Biochemist: The target is the bacterial 3-deoxy-D-manno-octulosonate 8-phosphate phosphatase KdsC.

Target sequence: MQDRTEKAKKIKVLILDVDGVLTDGKLYFDQQGKEYKSFNVRDGLGIKLLQKSGIKVAIISGRGSKPVALRMEMLGIDLVYLEQLDKGVALQDILLQTGCALEQVAYVGDDLIDLPVLTRVGLAIAVQDANEQILPYVDWQTRQVGGLGAVREVCDFILQAQDKLMALVESYKTS

Starting minibinder: QNLTVQLYRSPDGNTVIFMRRNAESGTYTESIIERGELAKATVYTKAEARPIVDAYQREKRANGEDDMPPEEERELLDFFF

In silico complex, binder last:
């Protein structure tokens, strides 16, 4: 607990997987075979709060779709990497684009494809329902399930560790 | 939004190619990464970039490397361009 708090104090970039992290990991289709995505609005506010605090948010997804691109645009996320078969290369590009060191990066993942990132970042996080095989490589597993508040939990924790959460809460009382 | 897609990864992982939509300029940057280092970056107009991305997507499908339904791929690419 205290170790993850010290790591969270250093974070300048939060990188998120999409499927199984921002979503529940299920596939939803209509009768025409069009896929839909379901996103949690509480995660959205958490992401907005991080960005207001000066922490960048970036996306690395092995898949891609218009709904994902649109959701990230709505959230004001500038660095979005879709169809990434090698997430480690996307991580390297994010470091270049942000000027951050690995110890300033947090990552939230749920499965084996996330390991190239989880094993390198300063704060490695798994959602509650993540594949058990990644757990030895994370600093923390959330209490909340992917798509059901796991990302919000991470956002709140980082803001609290950096002593930024209460000021943001107070700003909502006066607006 | 600087939306980035991975166009190619060699079997040994030594070569990776990105295409990035540059939100500010409306241009597209193809970046070739070799052994983890930027080897070449080429800036394209939208009209120049679209056939490049289409060709890589066709190659991925021919090799069985793309599981995205054609309709969803088209919608994503229409959004990307």
């Amino acid at each position: 607990m205290q170790d993850r708090t010290e790591k969270a104090k250093k974070i300048k970039v939060l990188i998120l997987d999409v499927d199984g992290v921002l979503t529940d990991g299920k596939l939803y289709f209509d009768q025409q075979g069009k896929e839909y995505k379901s996103f949690n609005v509480r995660d959205g506010l958490g992401i907005k709060l991080l960005q207001k605090s000066g922490i960048k948010v970036a996306i690395i997804s092995g898949r891609g779709s218009k709904p994902v691109a649109l959701r990230m645009e709505m959230l004001g996320i500038d660095l979005v990497y879709l169809e990434q078969l090698d997430k480690g290369v996307a991580l390297q590009d994010i470091l270049l684009q942000t000027g951050c060191a690995l110890e300033q990066v947090a990552y939230v993942g749920d499965d084996l494809i996330d390991l190239p990132v989880l094993t390198r970042v300063g704060l490695a996080i798994a959602v509650q329902d993540a594949n058990e095989q990644i757990l030895p490589y994370v600093d923390w597993q959330t209490r909340q399930v992917g798509g059901l508040g796991a990302v919000r939990e991470v956002c709140d924790f980082i803001l609290q560790a950096q002593d930024k959460l209460m000021a943001l809460v107070e700003s909502y009382k006066t607006s | 939004q600087n939306l980035t897609v991975q166009l190619y990864r060699s079997p040994d992982g030594n070569t990776v190619i990105f295409m990035r939509r540059n939100a500010e300029s409306g241009t597209y940057t193809e970046s070739i990464i070799e052994r983890g280092e930027l080897a070449k970056a080429t800036v394209y107009t939208k009209a120049e970039a679209r056939p490049i991305v289409d060709a890589y997507q066709r190659e991925k499908r021919a090799n069985g490397e793309d599981d995205m339904p054609p309709e969803e791929e088209r919608e994503l690419l229409d959004f990307f361009f």

Structural biologist: All the structures and binding outcomes here are computed predictions, not measurements.

Biochemist: What happens to binding if we go with Glu75Tyr, in the binder's second helix?

Structural biologist: Predicted binding gets weaker, so the starting design remains the parent, our best so far. Glu75 rests against target Lys66. The tyrosine variant has no reliable modelled placement, so its contacts can't explain the loss.

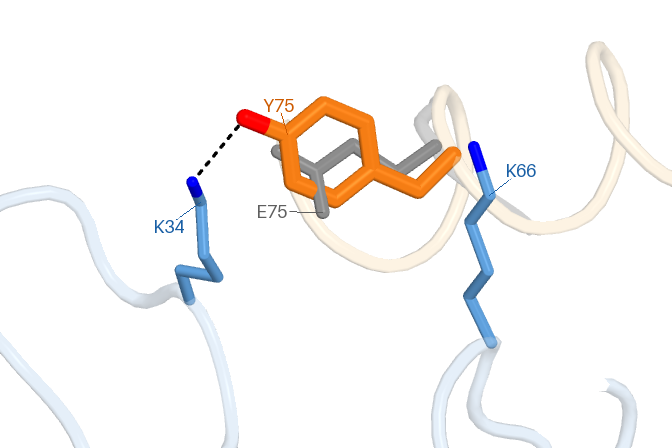
Glu75Tyr near target Lys34 and Lys66, with the old side chain gray, the new one orange and target residues blue. Throughout, dashed lines are the polar contacts of just the one model drawn; the text goes by what most predictions agree on, which may be fewer bonds.

Biochemist: How would Val5Leu, in the first strand, change engagement with the target?

Structural biologist: It strengthens predicted engagement and is kept. Valine only grazes target Leu82 and Gln84, whereas leucine packs against Leu82. Its extra reach probably makes a better hydrophobic contact.

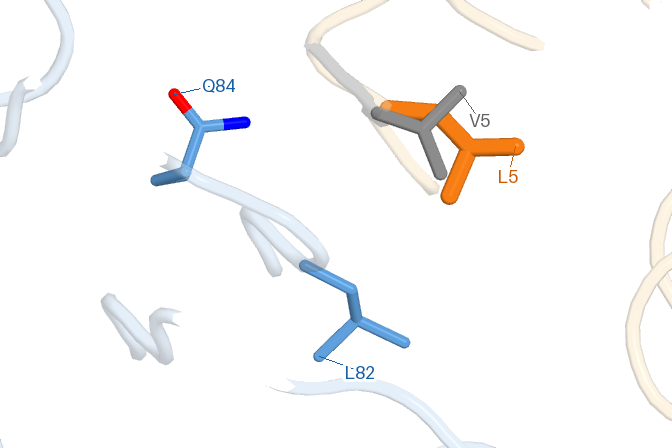
Val5Leu beside target Leu82 and Gln84.

Biochemist: Would Glu72Arg, in the second helix, tighten or loosen the grip?

Structural biologist: Loosen it, by prediction, so the parent stays. Glu72 sits near the target's similarly charged Glu35, but arginine ends up near target Arg63, apparently trading one repulsion for another. Binder Lys60 also loses its salt bridge to target Glu83.

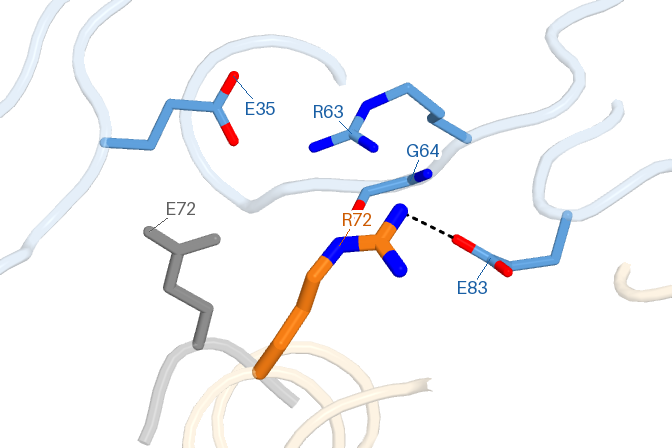
Glu72Arg among target Glu35, Arg63, Gly64 and Glu83.

Biochemist: Is the Glu72Asn variant a stronger binder than the parent?

Structural biologist: Yes, it is predicted to be stronger, and it becomes the parent. Neutral asparagine removes the repulsion with target Glu35 and hydrogen-bonds to the backbone of target Gly64. Binder Pro69 and Leu76 also gain contacts with target Phe29 and Glu83, respectively, so the benefit may extend beyond one side chain.

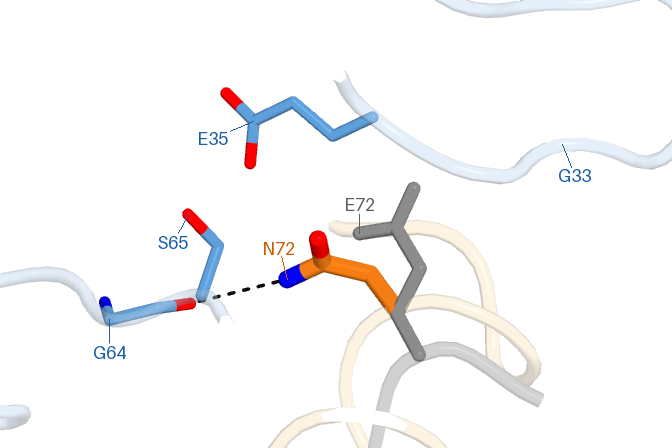
Glu72Asn among target Gly33, Glu35, Gly64 and Ser65.

Biochemist: What happens with Glu71Asn, next door?

Structural biologist: Computed binding weakens, and Glu71 stays. Glutamate merely brushes target Gln32 and Gly33, while asparagine hydrogen-bonds to the Gln32 backbone. That doesn't explain the loss, but it shows that an added hydrogen bond guarantees nothing.

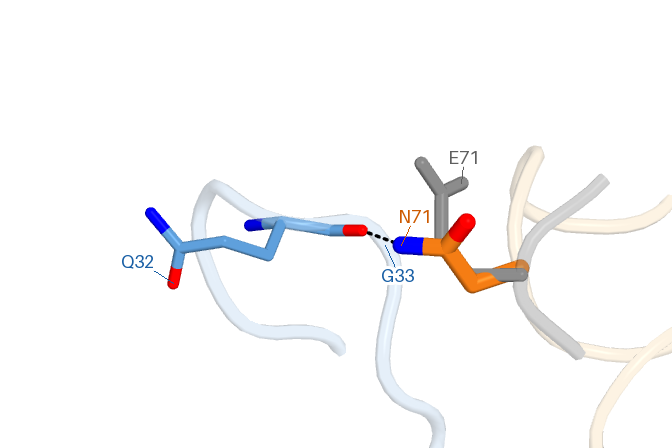
Glu71Asn beside target Gln32 and Gly33.

Biochemist: How would Glu75Pro change engagement?

Structural biologist: It weakens modelled engagement and is dropped. In this parent, Glu75 touches target Lys66 and forms a salt bridge with target Lys34. Proline keeps only the Lys66 contact and, lacking a backbone amide hydrogen, may also disturb the helix.

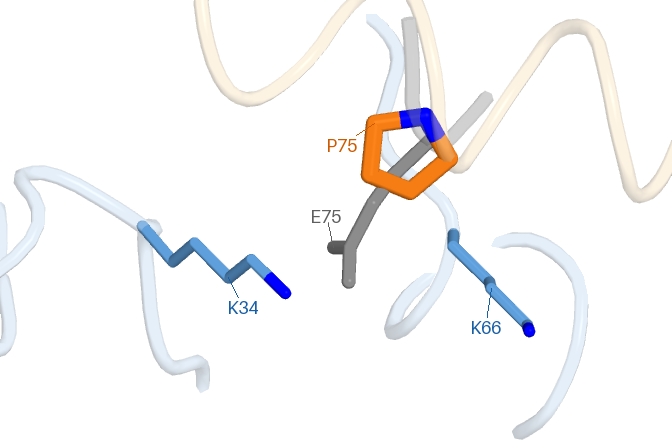
Glu75Pro near target Lys34 and Lys66.

Biochemist: Would Phe79Tyr, near that helix's end, tighten or loosen the grip?

Structural biologist: Likely neither, the prediction says, so Phe79 stays. Phenylalanine lies against target Lys66 and Ala69. Tyrosine keeps both, reaches target Leu70 and hydrogen-bonds to target Glu73. That bond may only repay the cost of taking the hydroxyl out of water.

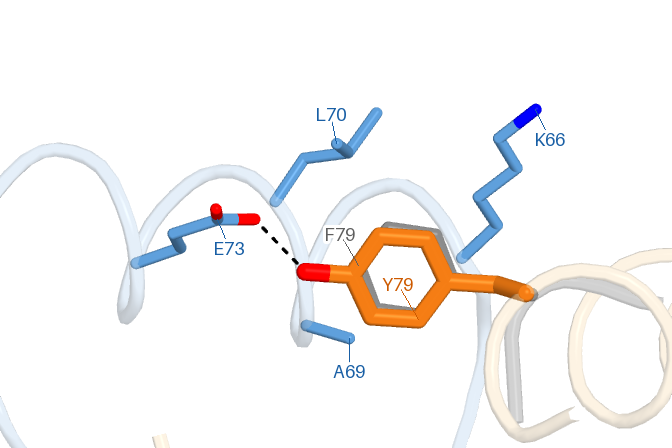
Phe79Tyr beside target Lys66, Ala69, Leu70 and Glu73.

Biochemist: Is the Gln1Met/Phe18Leu variant a stronger binder than the parent?

Structural biologist: Yes, stronger in the prediction, and both mutations carry forward. At the binder's tip, Gln1 touches target Glu73 and Val80 and hydrogen-bonds to the Ala69 backbone. Methionine gives up that bond but nestles against all three plus target Met72, a largely nonpolar patch. On the second strand, Leu18 contacts target Val89 and Asp93, as phenylalanine does.

Binder Asn2 gains backbone pairing with target Val80 but loses some contact with Asp78, and binder Arg20 loses its salt bridge to target Asp93. Because the mutations come together, neither can take the credit alone.

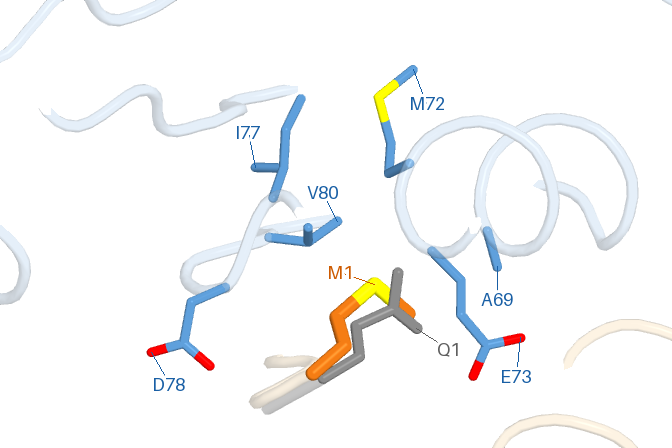
Gln1Met among target Ala69, Met72, Glu73 and Val80.

Biochemist: What happens to binding with Ile33Phe, in the third strand?

Structural biologist: It is predicted to improve, giving a new parent. Isoleucine hardly reaches target Val89, whereas the ring spreads across Val89, Gln92, Asp93 and Leu96 on a target helix. Covering that surface plausibly drives the gain. Binder Leu38 also meets target Leu96, binder Val16 meets target Asp86, and the binder's Arg20 salt bridge returns.

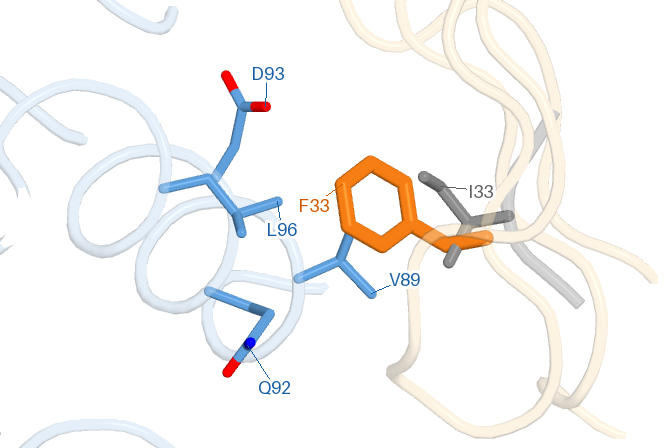
Ile33Phe beside target Val89, Gln92, Asp93 and Leu96.

Biochemist: How would Phe79Tyr change engagement in this parent?

Structural biologist: It leaves predicted engagement about the same and isn't kept. Both rings cover target Lys66, Ala69 and Leu70, and the hydroxyl's bond to target Glu73 again brings no evident advantage.

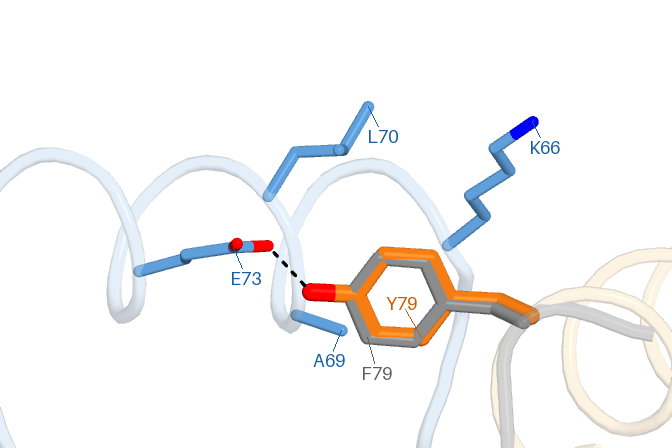
Phe79Tyr with target Lys66, Ala69, Leu70 and Glu73.

Biochemist: Would the reversal Asn72Glu tighten or loosen the grip?

Structural biologist: Neither is expected, so Asn72 stays. Here asparagine has no consistent target partner. Glutamate hydrogen-bonds to the backbone of target Glu35 while approaching its negative charge, effects that may cancel. Asparagine's earlier advantage seems to depend on the surrounding design.

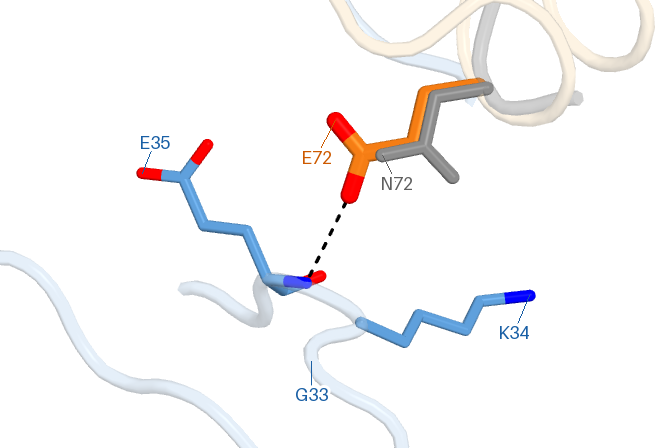
Asn72Glu near target Gly33, Lys34 and Glu35.

Biochemist: Does Leu38Phe, in the fourth strand, make a stronger binder?

Structural biologist: No, a predicted equivalent, and Leu38 stays. Either side chain leans on target Leu96, so the larger ring finds no additional partner. Hydrogen bonds shift elsewhere without apparent benefit.

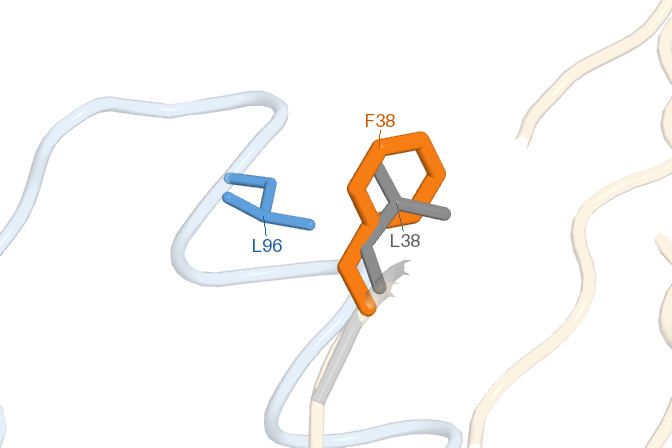
Leu38Phe beside target Leu96.

Biochemist: What happens if this step is Glu75Gln?

Structural biologist: Nothing really; computed binding is roughly unchanged, and the parent stands. Glutamine loses the salt bridge to target Lys34 and rests on target Lys66, while binder Gln57 gains a hydrogen bond to target Glu83. The charge looks dispensable, suggesting that tyrosine and proline suffer from shape or backbone effects.

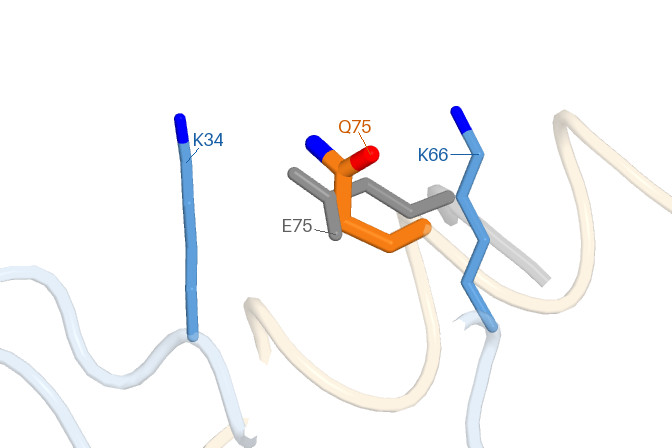
Glu75Gln near target Lys34 and Lys66.

Biochemist: How would Phe79Val change engagement?

Structural biologist: Modelled engagement is about the same, so Phe79 remains. The smaller valine keeps target Lys66 but loses Ala69 and Leu70, which suggests those ring contacts contribute little.

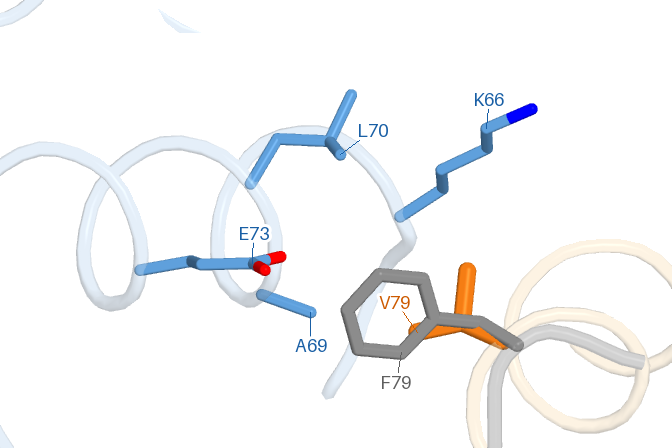
Phe79Val near target Lys66, Ala69, Leu70 and Glu73.

Biochemist: Would Thr4Val, in the first strand, tighten or loosen the grip?

Structural biologist: Neither, by prediction, and Thr4 stays. Both residues pair backbones with target Val80 and Leu82, make a backbone hydrogen bond to target Gln84 and lie against target Tyr81. The threonine hydroxyl appears unnecessary.

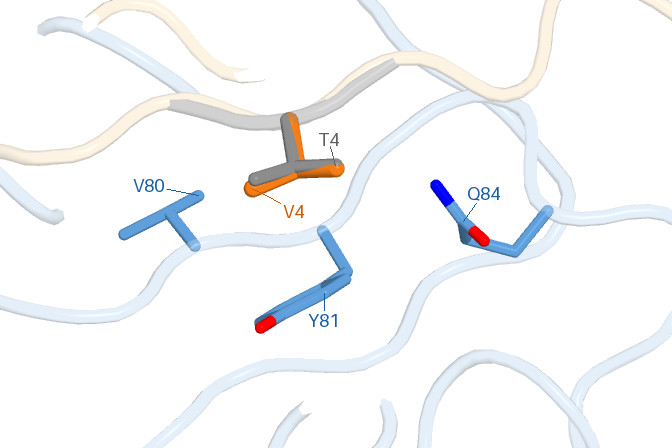
Thr4Val beside target Val80, Tyr81 and Gln84.

Biochemist: Is the Thr4Ile variant stronger than the parent?

Structural biologist: No, it is computed to be equivalent and is set aside. Isoleucine preserves the same contacts, while binder Arg20 swaps its salt bridge with target Asp93 for a hydrogen bond to target Gln97. Threonine, valine and isoleucine are all beta-branched and suit strands, which may make them interchangeable here.

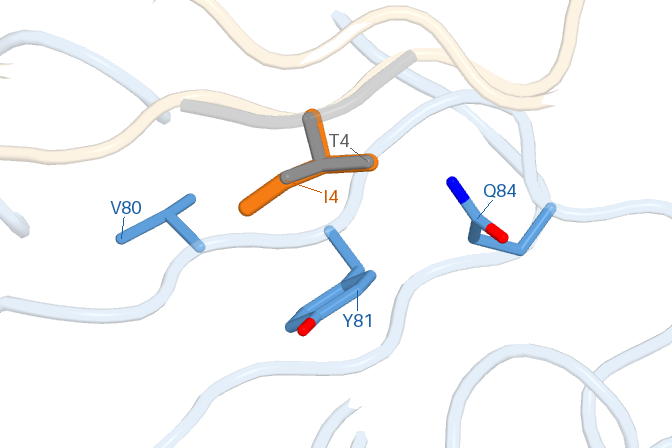
Thr4Ile beside target Val80, Tyr81 and Gln84.

Biochemist: What happens to binding with Met1Glu/Gln6Arg?

Structural biologist: It is predicted to weaken, so neither mutation is kept. Glu1 loses methionine's contacts with target Ala69 and Met72 and puts a negative charge near target Glu73. In the first strand, Arg6 trades glutamine's hydrogen bonds with target Gln84 and Asp86 for bonds to the backbone of target Leu82 and Glu83. Binder Leu18 also loses touch with target Val89. Repulsion and lost packing are plausible causes, but this step can't separate the two mutations.

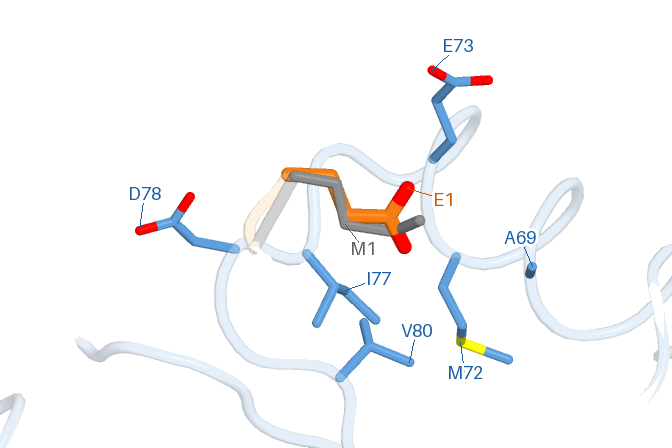
Met1Glu among target Ala69, Met72, Glu73 and Val80.

Biochemist: How would Asp66Leu, in the loop between the binder's helices, change engagement?

Structural biologist: It strengthens predicted engagement and is kept. Aspartate has no lasting target contact, and leucine only skims target Glu83, so direct packing explains little. Removing a negative charge near Glu83 may help, since binder Leu5 now packs against that residue and binder Gln57 hydrogen-bonds to it.

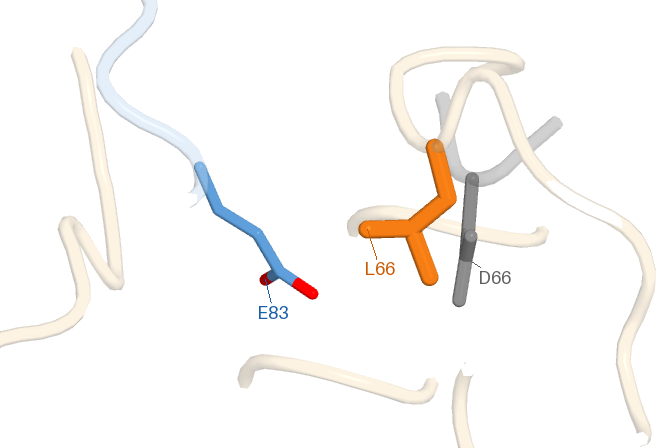
Asp66Leu near target Glu83.

Biochemist: Which design comes out best overall?

Structural biologist: The one carrying Gln1Met/Val5Leu/Phe18Leu/Ile33Phe/Asp66Leu/Glu72Asn. It is predicted to bind far better than the start, with a confidently modelled interface.

Its sequence: MNLTLQLYRSPDGNTVILMRRNAESGTYTESIFERGELAKATVYTKAEARPIVDAYQREKRANGELDMPPENERELLDFFF

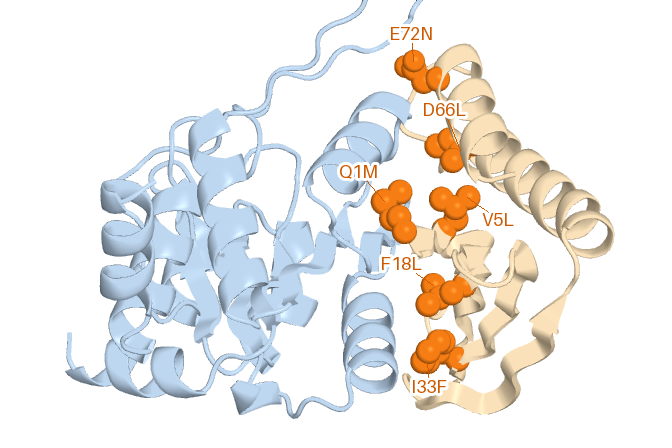
The final complex, with the target pale blue, the binder pale orange and side chains that differ from the start as orange spheres.

Biochemist: So what does this target want from a binder?

Structural biologist: The predictions favor a paired strand flanked by hydrophobic packing. Binder positions 2 and 4 bond to the backbone of target Asp78, Val80 and Leu82, and any beta-branched residue serves at position 4. Leucine at binder position 5 reaches target Leu82, and phenylalanine at 33 covers the target helix from Val89 to Leu96. Binder Met1 and Leu18 are favored as a pair.

Near the target's Glu83 and Glu35, the predictions lean toward neutral binder residues: leucine at 66 and, less consistently, asparagine at 72. They show no gain from a larger ring at binder position 38 or a hydroxyl at 79. In the binder, they disfavor arginine at 72, asparagine at 71, tyrosine or proline at 75, and glutamate at 1 combined with arginine at 6.